The target is a PaaI family thioesterase from Roseobacteraceae, possibly a single domain of it.

Target sequence: MVGYRTEIDTQTGACLVMLELAPQHLNRNGLLHGGIVATLMDVVCGNTASQHFDAALHPPVVTVSLTLSYIAAARSGQVVASATATGGGASLAYVAGELVDGRGQILATATGVFKRIRG

Starting binder: SPEREAEIRELQGLLAMSKAQLATYKGEIEPFLASDNDGVKEFARNMLDALDQHYNPAIEALQRFIAELQ

In silico complex, binder last:
Amino acid sequence: MVGYRTEIDTQTGACLVMLELAPQHLNRNGLLHGGIVATLMDVVCGNTASQHFDAALHPPVVTVSLTLSYIAAARSGQVVASATATGGGASLAYVAGELVDGRGQILATATGVFKRIRG
Amino acid sequence: SPEREAEIRELQGLLAMSKAQLATYKGEIEPFLASDNDGVKEFARNMLDALDQHYNPAIEALQRFIAELQ
């Protein structure tokens, strides 16, 4: 398996990012490196925001803010980053993200605000 | 006009912020390209690709809109 892929969940339409953990992904405390978590959350939340604005056009978006909470240690296996749109309007989208392991344990959460760019 | 100048400043702020965000995330991911583990390297390449695909359209649009207003 490649260490990363993106899917659309056919039940919900949500964007998913999957990562197969290797020891190099973890810090000494068994936590996924914060940079990896931040990157996964920004990408998955941003794609969700873009789809929320217009699934057909996939308009460009800017991350206005992204707040992360690191909840639990990860050990091995697959982790899944996902997000849902929780609100917004024509130019701003509010998105909630989470990173979970194969047992459903929450490893990290994110709250994001994204701005649609249009001319 | 003052309105046009204010719009240019706002777009320039968004552009600078987007570029800084992209550079920060790339800096976090790029070291994994040096890994001995093929899966870790492939993860890094895919994440760098995802960052470009996510950020570049916004950066390019902002650059275009700023140029049009100047």

The 70-residue binder lays two helices against the target. In the first, Y25, E28, I29 and F32 cover the target helix around G35 and T39, while E10 and L14 meet the target's K115. The second runs from F43, beside the target's Y4 and L19, to F65, against the target's tail. All structures and binding effects here are computational predictions, with no experimental measurements behind them. Each step edits the running best, initially this design, and is compared with it.

What does L14D + S35L + N46H do to the starting binder?

Prediction: It is expected to be a much weaker binder. L14 and N46, on different helices, rested against the target's K115 and Y4, while loop residue S35 grazed the target's Q24. The variant has no reliable placement. Exchanging a hydrophobic contact for a charge may be costly, but no edit can be singled out.

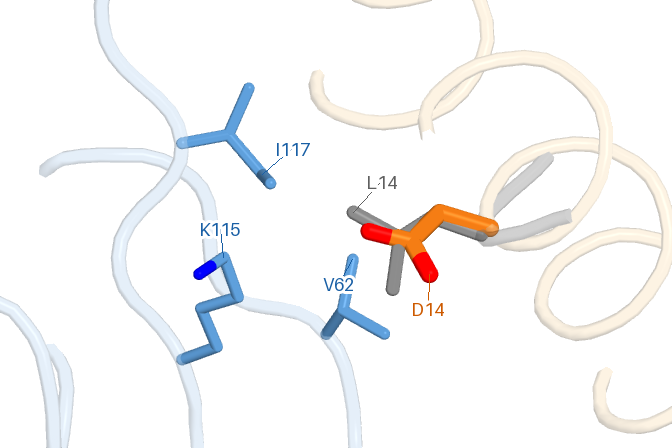
L14D overlaid on the earlier pose near target V62, K115 and I117, with the old side chain gray, the new one orange and target residues blue. Throughout, dashed lines are the polar contacts of just the one model drawn; the description keeps to bonds found in a majority of the models.

How does E10A + I29A + L51K fare?

Prediction: Predicted affinity decreases sharply. The binder's E10 formed a salt bridge with target K115, I29 lay against target I36 and T39, and L51 also covered T39. Alanine can neither pair with a charge nor fill isoleucine's space, and lysine brings charge to a packing position. Any of these could contribute, and the new pose is uncertain.

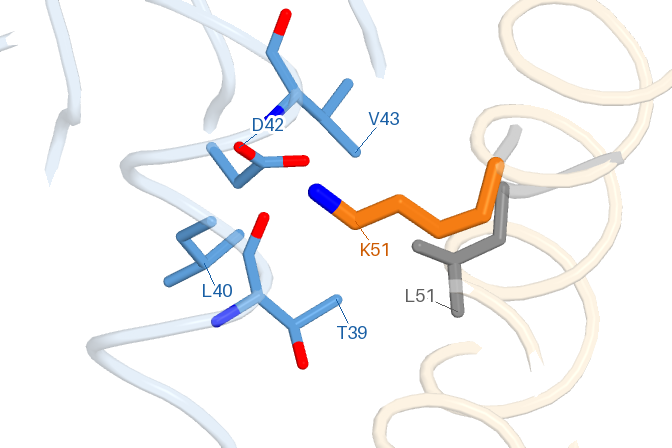
L51K overlaid on the earlier pose near target T39, L40, D42 and V43.

What follows from F43Y + N46Y + A61L, all in the second helix?

Prediction: The variant is predicted to bind far worse. F43 nestled among the target's G3, Y4, L19, H25 and I36, N46 touched its Y4, and A61 brushed its I117. Every replacement is larger, so crowding is possible, but no dependable pose is available to confirm it.

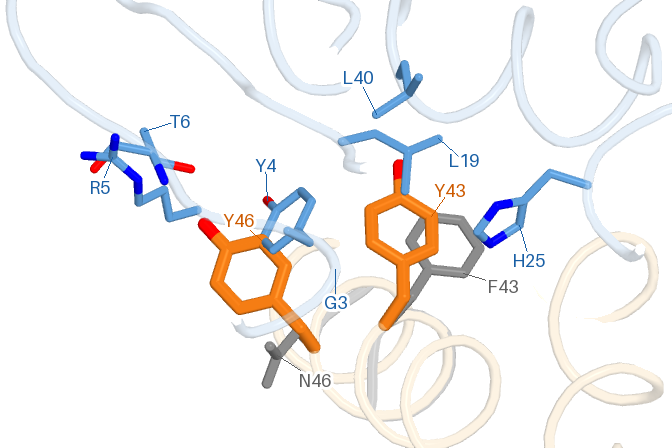
F43Y and N46Y overlaid on the earlier pose near target Y4, L19, H25 and L40.

What happens with F32K, late in the first helix?

Prediction: Predicted affinity decreases greatly. The binder's phenylalanine lay against target H33 and I36, and with lysine the complex cannot be placed with confidence. This patch probably favors a hydrophobic side chain over a charged one.

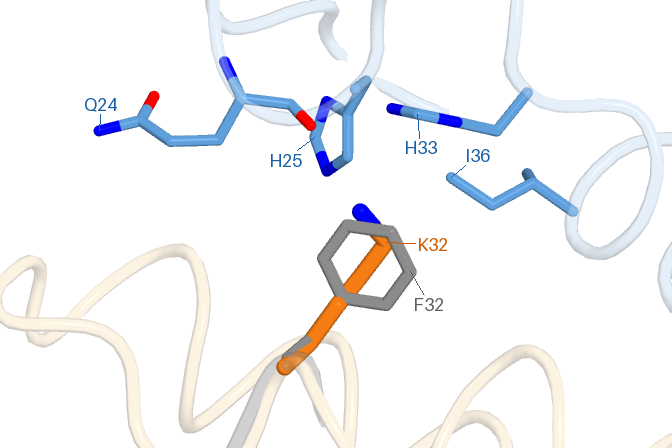
F32K overlaid on the earlier pose near target Q24, H25, H33 and I36.

How does Y55K, in the second helix, affect binding?

Prediction: A much weaker binder is expected. Y55 both leaned on the target's D42 and hydrogen-bonded to it. Lysine could in principle pair with that aspartate, yet no convincing pose emerges. The aromatic ring may matter more here than a complementary charge.

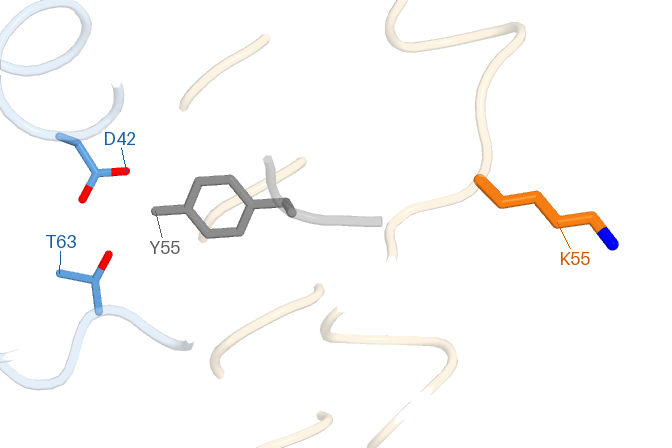
Y55K overlaid on the earlier pose near target D42 and T63.

And H54K, one position earlier?

Prediction: This design is predicted to bind far better. Histidine rested against the target's G46, whereas lysine makes a salt bridge with target D42 and a hydrogen bond to target T63. The binder's L51 also gains contact with target V43. Lysine's long, flexible chain seems to deliver its charge to suitable partners from this position. H54K is carried forward into the running best.

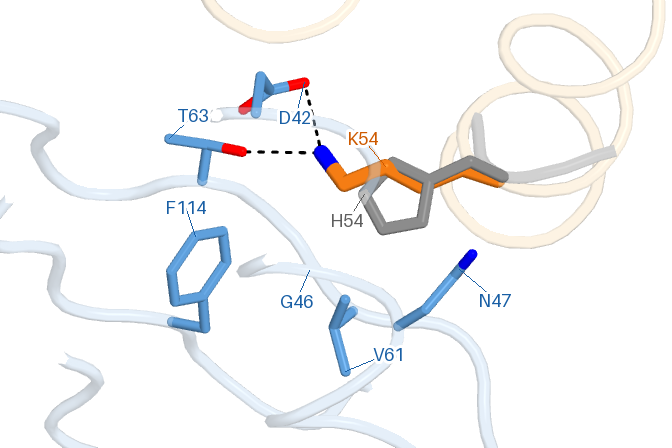
H54K with target D42, G46 and T63.

What does F43W do in the second helix?

Prediction: The variant is predicted to bind much worse. F43 fitted among the target's Y4, L19, H25 and I36, and the tryptophan variant has no trustworthy pose. The larger ring may be hard to accommodate with the rest of the binder as it stands.

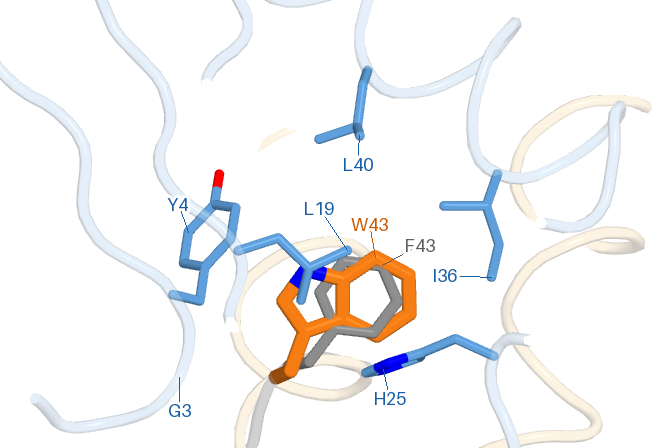
F43W overlaid on the earlier pose near target Y4, L19, H25 and I36.

What is the effect of Y25H, in the first helix?

Prediction: There is a large decrease in predicted affinity. The binder's Y25 covered target A38, T39 and D42. Histidine is smaller and more polar and may not replace that packing in this setting, though the variant's contacts cannot be established.

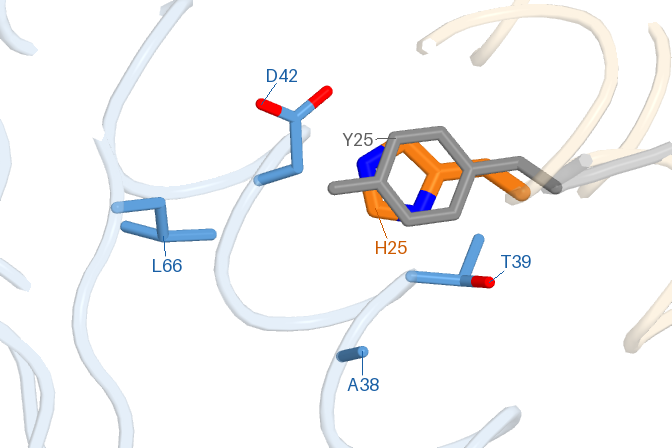
Y25H overlaid on the earlier pose near target A38, T39 and D42.

How does the binder respond to A50G, midway along the second helix?

Prediction: It is expected to be a weaker binder. Alanine's methyl group sat against the target's V43, which glycine scarcely reaches. The binder's M47 picks up a contact with target I36, apparently too little to compensate. Glycine may also make the helix less stable.

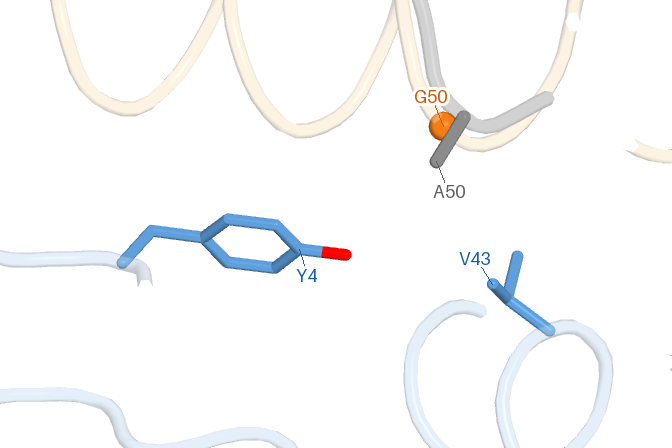
A50G with target Y4 and V43.

What comes of E28L, in the first helix?

Prediction: Predicted affinity stays about the same. Glutamate and leucine both lie against the target's G35, which has no side chain to pair with, so the charge seems dispensable. The running best keeps E28.

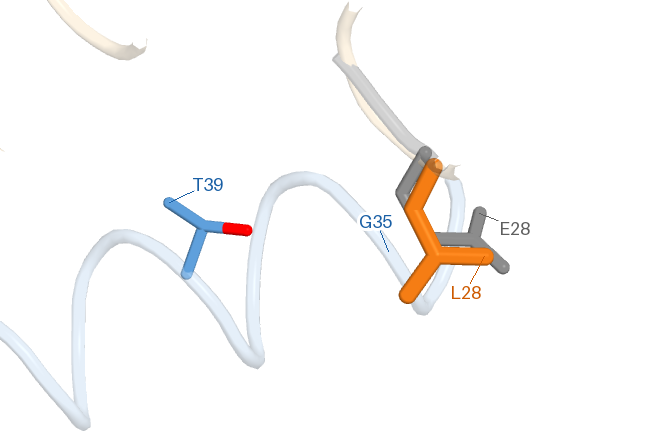
E28L with target G35 and T39.

What about E42L + F43Y + K54Y, all in the second helix?

Prediction: The combination is predicted to bind far worse. The binder's E42 only skimmed target V2, but F43 filled the patch around target L19, and K54 bonded to target D42 and T63. Tyrosine cannot keep that salt bridge, a plausible cost. With the edits combined and the pose unresolved, their shares are unknown.

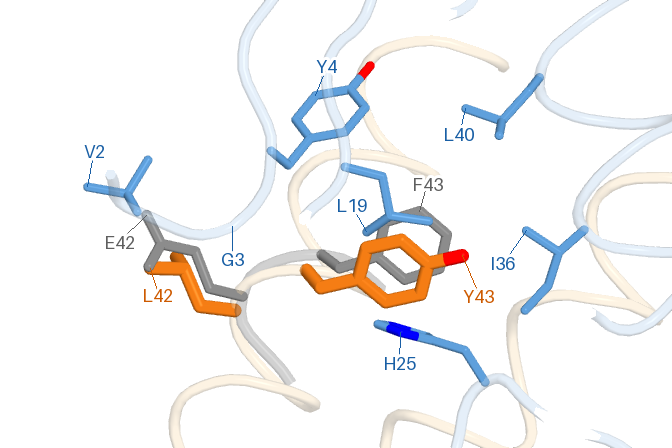
F43Y and E42L overlaid on the earlier pose near target V2, Y4, L19 and H25.

What does F65N do near the binder's C-terminus?

Prediction: Predicted affinity increases. Phenylalanine lay across the target's I117, R118 and G119, whereas asparagine hydrogen-bonds to the backbone of R118. A small amide may suit the exposed backbone of this tail better than a bulky ring. F65N joins H54K in the running best.

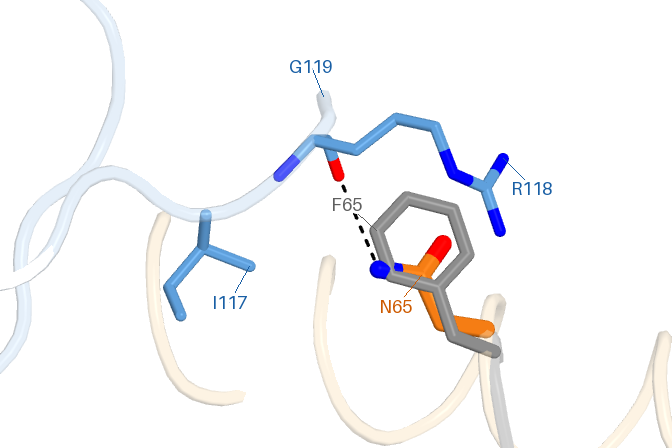
F65N with target I117, R118 and G119.

How does V40P + A58L + A61P turn out?

Prediction: A far weaker binder is expected. The binder's V40 touched target Q24, while A58 and A61 lightly met the region around target P60 and I117. Proline lacks the backbone NH that helical hydrogen bonding needs, and leucine adds bulk. Distortion of the second helix or crowding could be responsible, but the pose is too uncertain to tell.

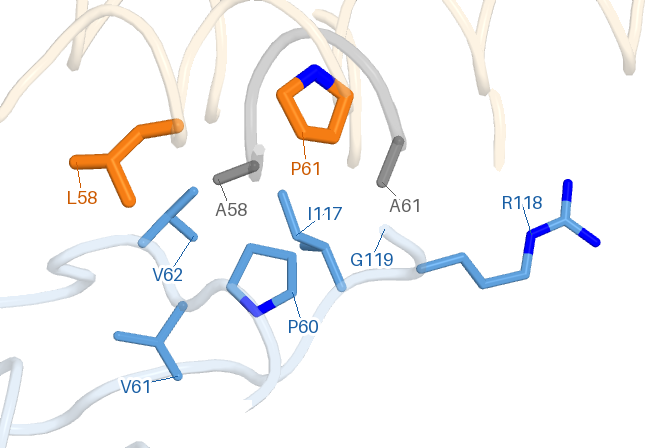
A58L and A61P with target P60, V61, V62 and I117.

What results from S35Y + F43M + L51P?

Prediction: Predicted affinity decreases steeply, and no credible pose is found. The binder's S35 was just within reach of target Q24, F43 occupied the patch around target L19, and L51 covered target T39 and V43. The edits enlarge a loop residue, remove an aromatic ring and put proline mid-helix, and these effects cannot be separated.

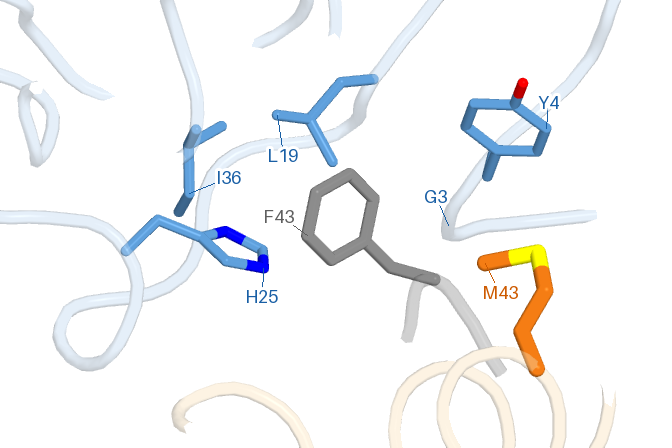
F43M overlaid on the earlier pose near target Y4, L19, H25 and I36.

Where does Y25H + F32L + F43W lead?

Prediction: The design is predicted to bind better. The binder's H25 gives up tyrosine's contact with target A38 but hydrogen-bonds to target T39 and D42 while still lying against both. L32 meets the target's Q24 and H25, where phenylalanine met H33 and I36. W43 retains target Y4 and L19, trades target H25 and I36 for L40, and hydrogen-bonds to the backbone of target M18, which phenylalanine cannot do. Elsewhere, the binder's S35 gains packing and a hydrogen bond with target Q24, and A50 loses touch with target V43.

Y25H and F43W were each strongly unfavorable alone, before F65N was present, so their effects depend on context. Perhaps the smaller L32 lets the interface settle around them, but no variant isolates this. All three edits enter the running best.

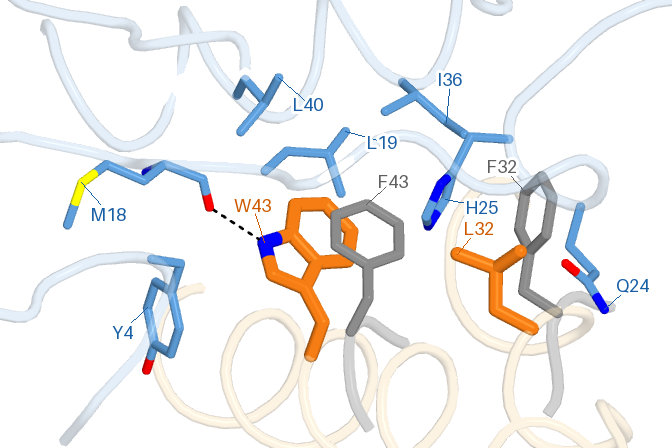
F43W and F32L with target Y4, M18, L19, Q24, H25 and L40.

What does Y55F do in the second helix?

Prediction: The variant is predicted to bind about as well. Removing the hydroxyl ends the hydrogen bond to target D42, but the ring lies against that residue. Together with Y55K, this suggests the ring is the important part. The running best keeps Y55.

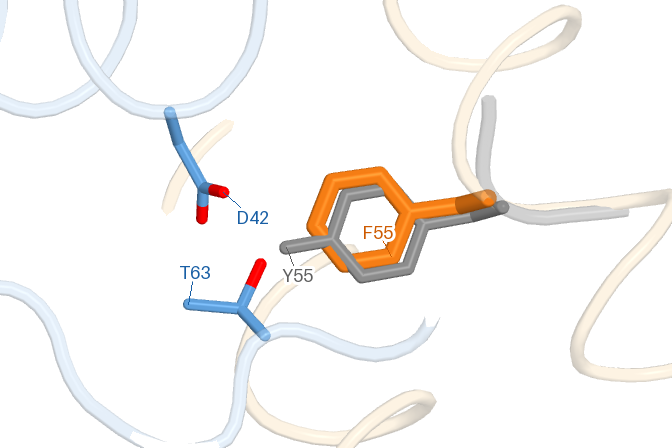
Y55F with target D42 and T63.

How does L14Y, in the first helix, compare?

Prediction: Predicted affinity is essentially unchanged. Tyrosine preserves leucine's contact with target K115 and also reaches target V62. There appears to be room for a ring here, though the added contact brings no clear gain. L14 stays.

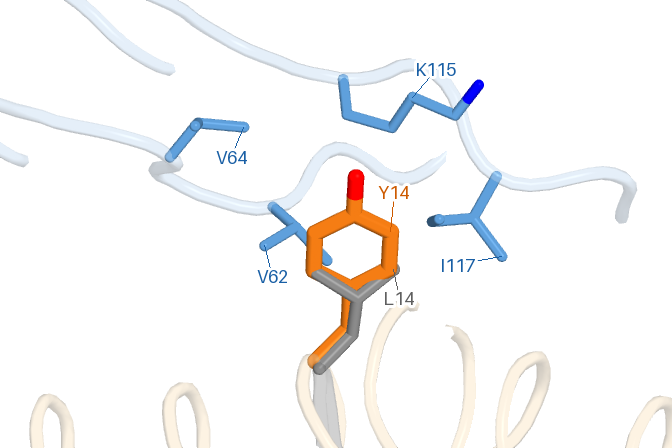
L14Y with target V62, K115 and I117.

What happens with E28V, in the first helix?

Prediction: It is expected to be neither a stronger nor a weaker binder. Valine touches the target's I36 as well as G35, which glutamate already met. As with leucine, extra hydrophobicity seems to matter little here, and E28 remains.

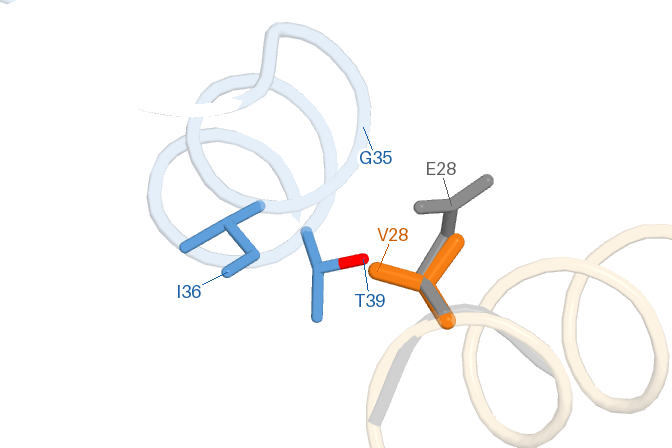
E28V with target G35, I36 and T39.

The best design overall carries Y25H + F32L + F43W + H54K + F65N. It has a confidently modelled interface and is predicted to bind far better than the starting design.

Final binder: SPEREAEIRELQGLLAMSKAQLATHKGEIEPLLASDNDGVKEWARNMLDALDQKYNPAIEALQRNIAELQ

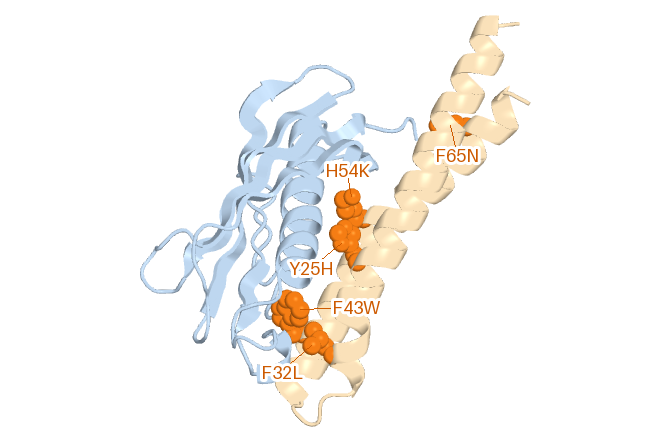
The whole final complex, with the target pale blue, the binder pale orange and side chains that differ from the start as orange spheres.

The predictions favor a binder that combines hydrophobic packing with well-placed polar groups. Around the target's D42 and T63, they favor lysine at binder position 54 and an aromatic ring, tyrosine or phenylalanine, at 55. At the target's tail, they favor asparagine over phenylalanine at binder position 65, for a hydrogen bond to the backbone.

The binder's M47 and L51 supply hydrophobic cover for target T39 and V43, while a large aromatic at binder position 43 fills the patch by target Y4 and L19. Tryptophan there and histidine at binder position 25 are favored only as part of the set with leucine at 32, in a design already carrying N65. Binder positions 14 and 28 tolerate the hydrophobic alternatives tried singly, without predicted gain.

The predictions argue against lysine at binder positions 32 and 55, glycine at 50, and introducing H25 or W43 alone. Prolines in the second helix also look risky, although they appeared only alongside other edits.